# Shaping a nanobody against an archaeal ArsR-type domain

A surface that mixes charged side chains, small nonpolar patches and exposed backbone is awkward to bind. Each polar group a binder covers gives up its water and needs a replacement partner, while the nonpolar patches need a close fit. The target here, an archaeal HTH ArsR-type domain-containing protein, posed that problem to a 125-residue nanobody. All structures were computed, and every statement about binding rests on a prediction for the interface, not on a measurement.

Target: MTGKFDFDTWQAKLIALEIANEVGRAILKSLSQEPKTATQMSKALGIPLPTILFHLSRLEEAGIVVYRKSLGKRLREVKVYSVSSNDIVFSIGGEKNGQE

Starting nanobody: QVQLVESGGGLVQAGGSLRLSCAASGRTSDLVAMGWFRQAPGKEREFVAAILLSDGRTYYADSVKGRFTISRDNAKNTVYLQMNSLKPEDTAVYYCAASEWGGAGVRLEDFYAYWGQGTQVTVSS

Here is the predicted structure of the unmutated complex.
């Protein structure tokens, strides 16, 4: 997972839309510091949980956000989100330098 | 530790079908994704299909879309790959893989920590 996106892909469009959005940027910056649940992000950012979940779903679809399971309250499984890379690189479609 | 065991490989004529199974055992409670990769002789191992165990979302390589279907059993310890309209180009060793991570990165080999030994699929013309 390299954070590298081909400019003409649906994933690149999703990432561009999310980084243009204040909420999308806040989520990415928050997750770059440490893994968090959606509820933890909602509380830390002061943003309603449904809004957090909407943006997380889009970031996950784009491949920049990943998750693993953990145990929450009453031993219920929860998703703990992370970024898959701290860098986002858009490739416009020329020859690529090196492998990633 | 998780162990993965593939079954269902074999020889089939072009246009035919096979169904691969992958059974996971051991500490499976932390698994979030399972998938299939394949390696033809002389080629790098490539992504085929994956499923997110919590919500059932699926991912496919472009070369198999519409022909292959990944699914899981109710216990989420076994995944299946239904392979229809098989072509000689599908000839490969098919590997099951599993991950404690979920996300669109399921297309990448490095996303997976656990691997089976592989099962041979041979498609004759």
């Amino acid at each position: 997972m390299t954070g590298k996106f081909d400019f003409d892909t649906w994933q690149a469009k999703l990432i561009a839309l999310e980084i243009a959005n204040e909420v999308g940027r806040a989520i990415l910056k928050s997750l770059s510091q440490e893994p968090k649940t959606a509820t933890q992000m909602s509380k830390a950012l002061g943003i309603p949980l449904p809004t957090i979940l909407f943006h997380l779903s889009r970031l996950e679809e784009a491949g920049i956000v990943v998750y693993r399971k953990s145990l929450g309250k009453r031993l219920r499984e929860v998703k703990v989100y992370s970024v898959s890379s701290n860098d986002i690189v858009f490739s416009i479609g020329g020859e690529k330098n090196g492998q990633e | 530790q998780v162990q993965l065991v593939e079954s269902g490989g074999g020889l089939v004529q072009a246009g035919g079908s096979l169904r691969l199974s992958c059974a996971a055992s051991g500490r499976t409670s932390d698994l979030v994704a399972m998938g299939w990769f394949r390696q033809a002789p002389g080629k790098e191992r490539e992504f085929v299909a994956a499923i997110l165990l919590s919500d059932g979302r699926t991912y496919y390589a472009d070369s198999v879309k519409g022909r292959f279907t990944i699914s899981r059993d109710n216990a989420k310890n076994t995944v299946y790959l239904q392979m229809n309209s098989l072509k000689p180009e599908d000839t490969a060793v098919y590997y099951c893989a599993a991950s404690e991570w979920g996300g669109a990165g399921v297309r990448l080999e490095d996303f997976y920590a656990y691997w089976g030994q592989g099962t041979q699929v041979t498609v004759s013309s």

Residues are numbered sequentially along each chain, not by an antibody scheme.

At the start, the binder's CDR3 loop laid Trp101 across target Val66, Tyr67 and Arg68, while its Gly102 made a backbone-to-backbone hydrogen bond with Tyr67. CDR1 met target Lys69, and Arg57 in CDR2 formed a salt bridge with target Glu60. Each mutant was made from, and compared with, the best design so far.

## L31I, G105R and D110E

With L31I, G105R and D110E, predicted binding was much stronger, and all three were kept. Binder positions 105 and 110 had made no lasting contact. Now Arg105 lay against target Met1, Phe5 and Gly63 and hydrogen-bonded to the backbone of Thr2 and Lys4, while Glu110 reached Met1 and the Thr2 backbone. Ile31, like leucine, only grazed target Lys69, and binder Phe111 left target Val66. The longer side chains probably helped by engaging the target's N-terminus, though their separate shares were unknown.

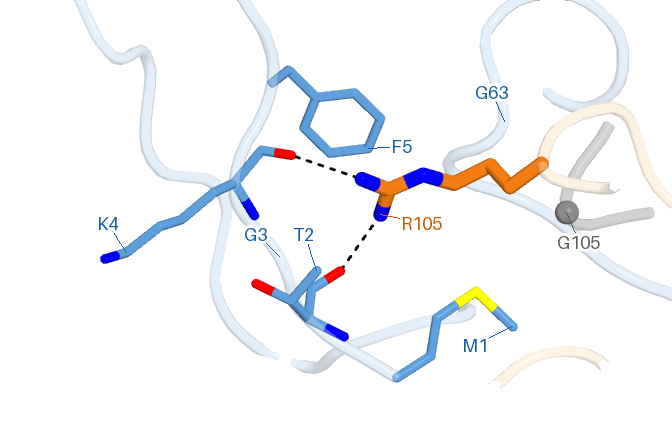
G105R beside target Met1 to Phe5 and Gly63, with the old side chain gray, the new one orange and target residues blue. These views use one predicted model apiece and draw its polar contacts as dashes; some don't hold up in repeat predictions, and the text doesn't count them.

## V32A

V32A increased predicted affinity and was carried forward. Valine had rested against target Tyr67 and Lys69, whereas alanine only brushed them, and binder Ile31 gained a backbone hydrogen bond to Lys69. Removing bulk may have let CDR1 settle closer.

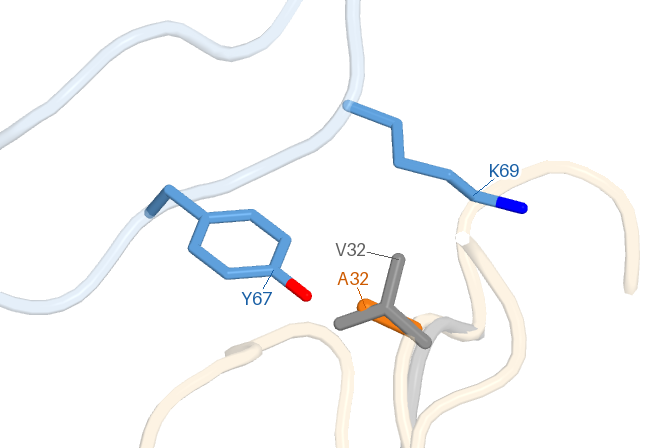
V32A with target Tyr67 and Lys69.

## S54A, G102L and G103N

The mutant with S54A, G102L and G103N came out far behind in the prediction and was dropped. It could not be placed reliably on the target. Binder Ser54 and Gly102 had both hydrogen-bonded to target Tyr67, and Gly103 had skimmed Glu60 and Tyr67. Losing a hydroxyl or crowding the loop could each have contributed.

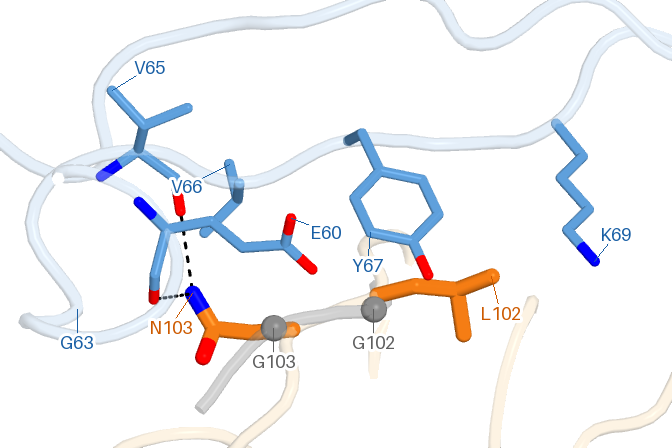
G102L and G103N near target Glu60, Val66 and Tyr67.

## I31V and G102A

I31V and G102A left predicted binding about the same and were not adopted. Ala102 kept the backbone bond to target Tyr67 and added side-chain contact, while binder Ser54 and Trp101 also gained contacts. However, Val31 lost the bond to target Lys69, and binder Glu100 lost a salt bridge to target Arg68. Gains and losses may have cancelled.

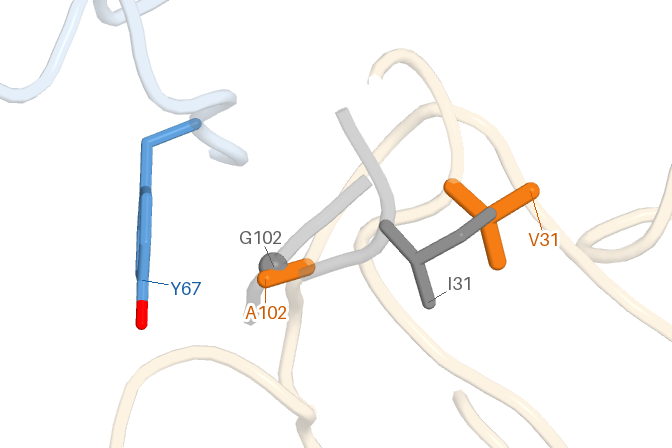
G102A and I31V, with target Tyr67.

## A104L

A104L gave a much poorer predicted binder and was discarded. Alanine had sat against target Glu61, in a helix, but with leucine no dependable binding arrangement emerged. A spot that suited a methyl group probably lacked room for a branched side chain.

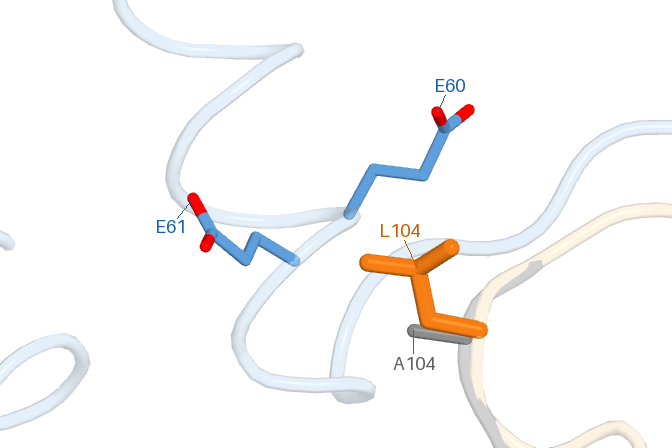
A104L beside target Glu60 and Glu61.

## L52I and F111Y

Predicted affinity decreased sharply with L52I and F111Y, so neither was kept. Binder Leu52 had lightly touched target Glu60 and Tyr67, and Phe111 had leaned on Met1. The mutant had no trustworthy pose, leaving it unclear whether the shifted branch or the added hydroxyl was responsible.

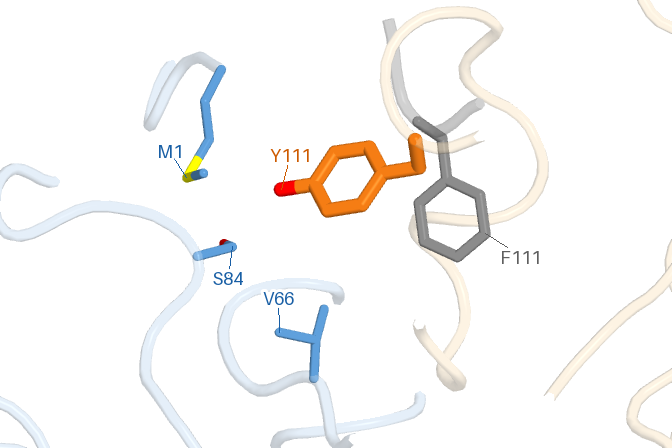
F111Y with target Met1, Val66 and Ser84.

## G103S

G103S made predicted binding weaker, and glycine stayed. Serine pressed against target Val66, where glycine had only grazed Glu60 and Tyr67. Binder Arg57 gained a salt bridge to target Glu61, but binder Glu110 lost its bond to the Thr2 backbone. Even a small side chain seemed to shift the loop.

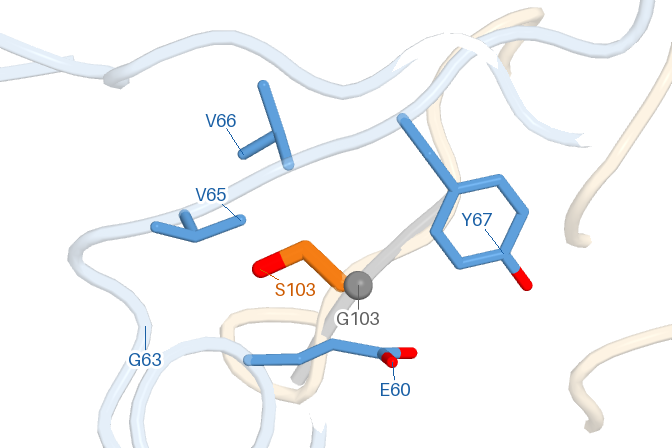
G103S near target Glu60, Val66 and Tyr67.

## R105Y

R105Y fell far behind in the prediction and was rejected. Arginine had bonded to the backbone of target Thr2 and Lys4 while lying against Phe5 and Gly63; the tyrosine mutant found no convincing placement. A rigid ring presumably could not replace a flexible chain tipped with several hydrogen-bond donors.

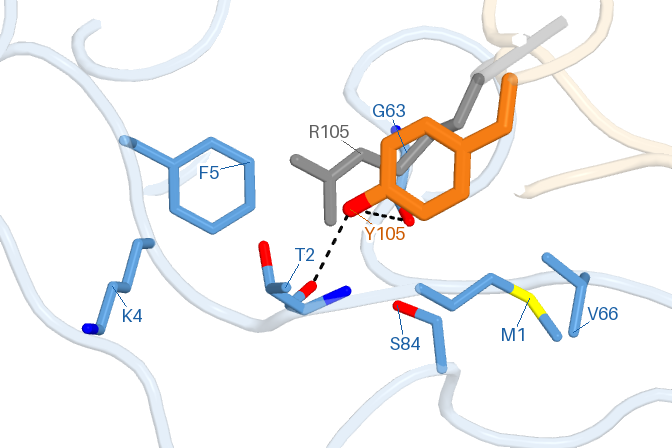
R105Y with target Met1, Thr2, Lys4, Phe5 and Gly63.

## S29D and R107Y

S29D with R107Y produced a better predicted binder, which became the best design so far. The contacts did not explain why: Asp29 kept serine's backbone bond to target Lys69, and neither residue at binder position 107 held a steady contact. A more negative binder may have suited this lysine- and arginine-bearing site.

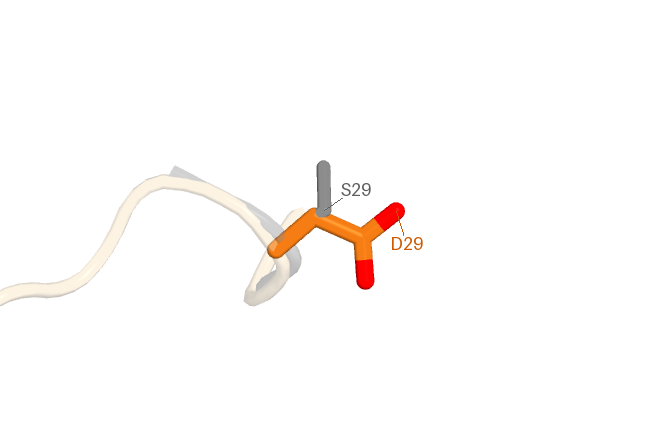
S29D, with no target residue near enough to be drawn.

## D29E and G102M

Predicted binding was much weaker with D29E and G102M, and both were set aside. Met102 retained the backbone bond to target Tyr67 and lay against that residue, and binder Arg105 gained a bond to target Ser84. Yet binder positions 29 and 31 both lost their bonds to target Lys69, suggesting that CDR1 had been displaced.

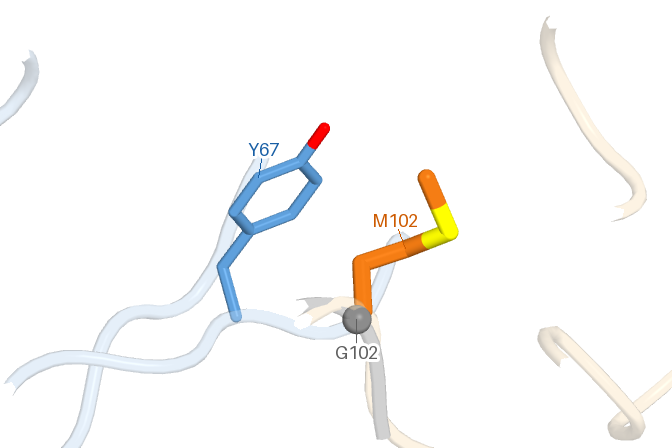
G102M beside target Tyr67.

## G103A

G103A greatly decreased predicted affinity and was not retained. Like serine, alanine pressed on target Val66, replacing glycine's light touches on Glu60, Val66 and Tyr67. Since both single changes lost ground, the position probably needed glycine's lack of bulk or its freedom of backbone angles.

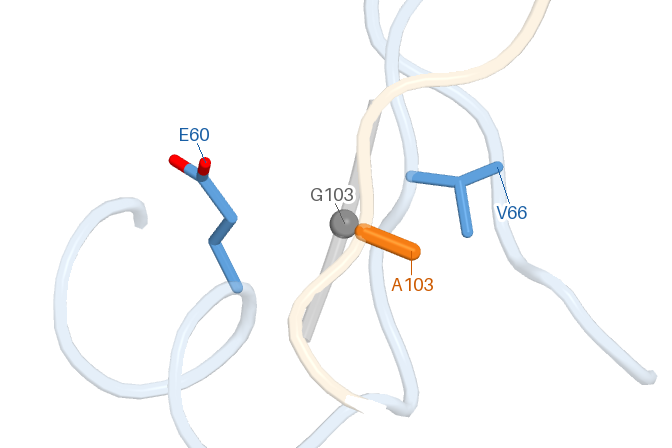
G103A with target Glu60 and Val66.

## I31L, D55G and Y107R

Together, I31L, D55G and Y107R gave a poorer predicted binder and were dropped. Leu31 preserved the bond to target Lys69, Gly55 lost aspartate's faint contact with Lys79, and Arg107 reached the target's Glu100. Binder Ser54 switched its hydrogen bond from target Tyr67 to Glu77, and binder Arg57 lost its salt bridge to Glu60. That rearrangement of CDR2 was a plausible cost.

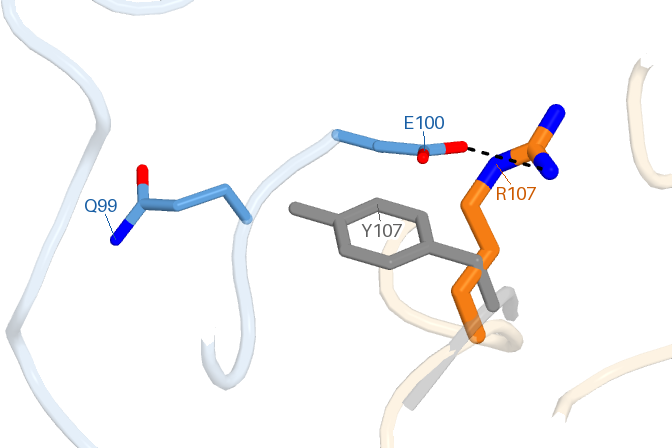
Y107R beside the target's Gln99 and Glu100.

## G102S and E110I

G102S and E110I came out far behind in the prediction and went no further. No reliable complex was modelled. Binder Gly102 had paired with the backbone of target Tyr67, and Glu110 had contacted Met1 and bonded to the Thr2 backbone. Isoleucine's side chain cannot hydrogen-bond, but the serine could also have been costly.

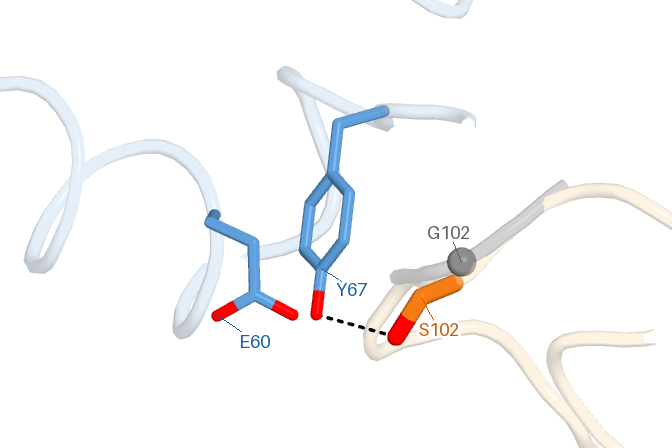
G102S near target Glu60 and Tyr67.

## A32V and Y107R

Reverting two positions through A32V and Y107R weakened predicted binding greatly, so Ala32 and Tyr107 stayed. Valine again rested on target Lys69, while Arg107 made no lasting contact. Binder Ile31 lost its bond to Lys69, and binder Glu100 its salt bridge to target Arg68. This agreed with the earlier preference for alanine, though Arg107 may have shared the cost.

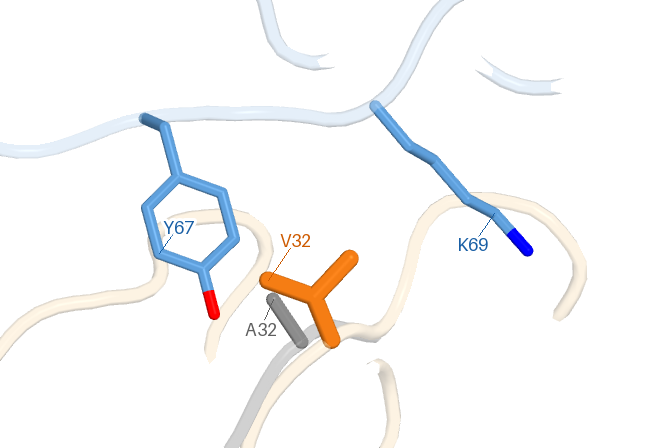
A32V with target Tyr67 and Lys69.

## D29E and D30Q

Predicted affinity was essentially unchanged by D29E and D30Q, which were not taken up. Glu29 traded the backbone bond to target Lys69 for glancing contacts with Lys69 and Glu77, and Gln30 drifted out of contact. Tolerance of Glu29 here hinted that Met102 had been the greater burden in the earlier pair.

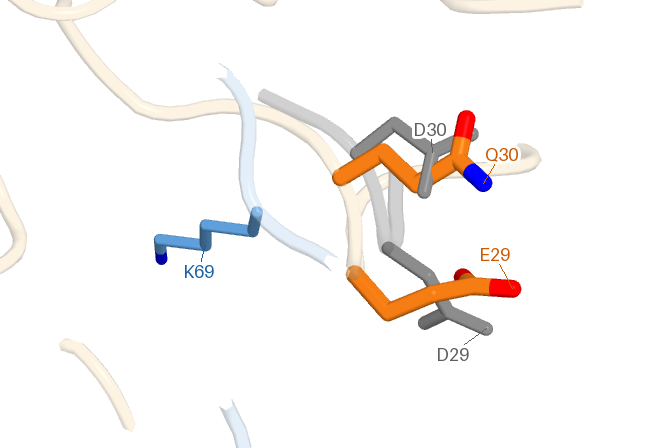
D29E and D30Q near target Lys69.

## I31Y, G103P and R105G

The combination of I31Y, G103P and R105G was a far poorer predicted binder and was discarded. Its position on the target was unresolved. Binder Ile31 had bonded to target Lys69, Gly103 had skimmed the strand, and Arg105 had held the N-terminus. Stiffening the loop and removing the arginine were both plausible causes.

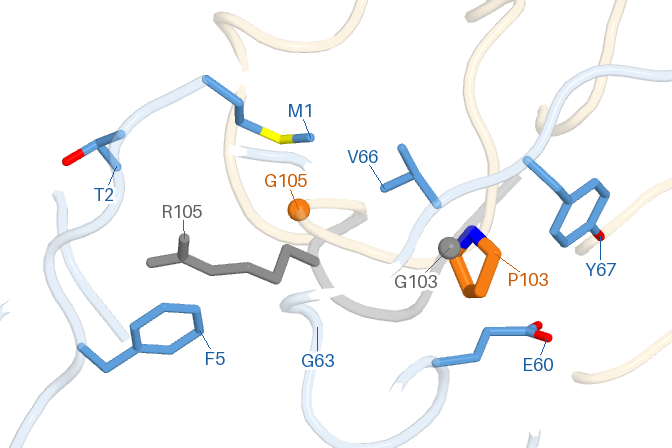
R105G and G103P laid onto the earlier design's pose, near target Thr2, Phe5, Val66 and Tyr67.

## D30L, R57Y and R105W

With D30L, R57Y and R105W, predicted affinity decreased steeply, and none was kept. Leu30 grazed target Lys69 as aspartate had, while Tyr57 gave up the Glu60 salt bridge. Trp105 covered target Met1, Phe5 and Gly63 and bonded to the Gly63 backbone, but no longer to Thr2 or Lys4. Binder Ala104 and Glu110 also lost their contacts. Nonpolar coverage apparently did not repay these losses.

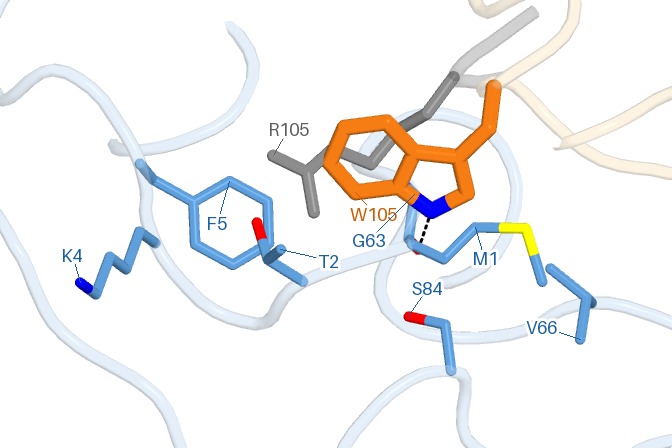
R105W with target Met1, Thr2, Lys4, Phe5 and Gly63.

## A32L and R105L

A32L and R105L made predicted binding much weaker and were rejected. Leu32 touched target Tyr67, Arg68 and Lys69, but binder Ile31 again lost its bond to Lys69. Leu105 met target Met1 and Gly63 without arginine's hydrogen bonds, and binder Glu110 let go of the N-terminus. Both ends of the interface seemed to have loosened.

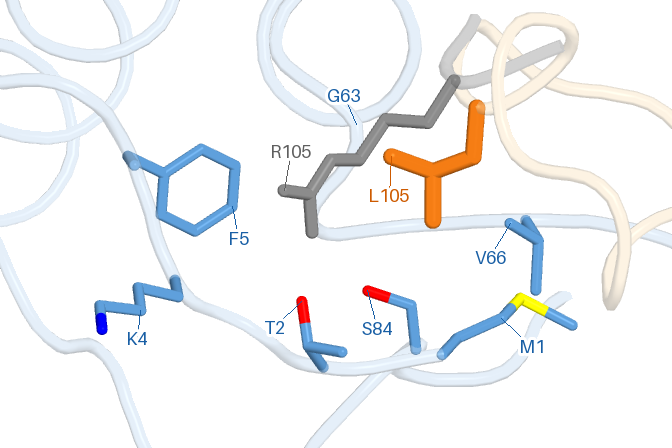
R105L with target Met1, Thr2, Lys4, Phe5 and Gly63.

## The final design

The best design overall carried S29D, L31I, V32A, G105R, R107Y and D110E. Its predicted binding was far stronger than the starting nanobody's, although the modelled interface was only moderately confident.

Final nanobody: QVQLVESGGGLVQAGGSLRLSCAASGRTDDIAAMGWFRQAPGKEREFVAAILLSDGRTYYADSVKGRFTISRDNAKNTVYLQMNSLKPEDTAVYYCAASEWGGARVYLEEFYAYWGQGTQVTVSS

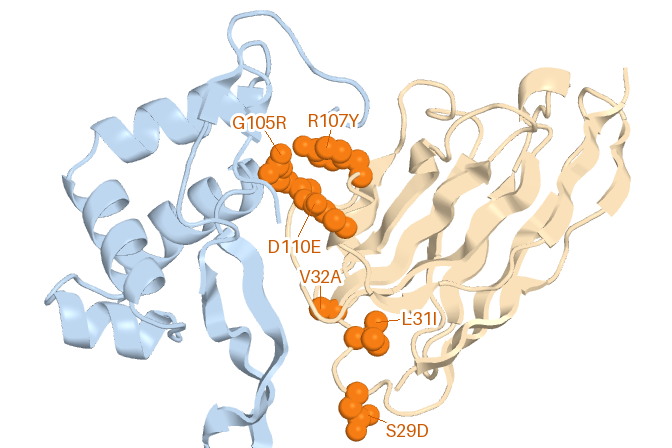
The final complex, with the target pale blue, the binder pale orange and side chains that differ from the start as orange spheres.

## What this target wants from a binder

The predictions favor a binder that grips two neighboring features. Along the target's Val66 to Lys69 strand, binder Trp101 supplied a broad aromatic face, Gly102 paired with the Tyr67 backbone, and Ser54 added a hydrogen bond. Binder Asp29 and Ile31 made backbone bonds to Lys69, with Ala32 apparently leaving them room. Salt bridges from binder Arg57 to target Glu60 and binder Glu100 to target Arg68 flanked this patch.

At the target's N-terminus, the predictions favor long polar side chains, Arg105 and Glu110, that reach exposed backbone, with the binder's nonpolar Leu108 and Phe111 against Met1. Tyr107 is favored only tentatively, since it was never tested alone.

The predictions disfavor adding a side chain at binder position 103, enlarging Ala32 or Ala104, and replacing Arg105 with an aromatic or nonpolar residue. At position 102, only alanine appeared in a mutant that held its ground. Extra contact generally did not help when it came at the expense of hydrogen bonds nearby.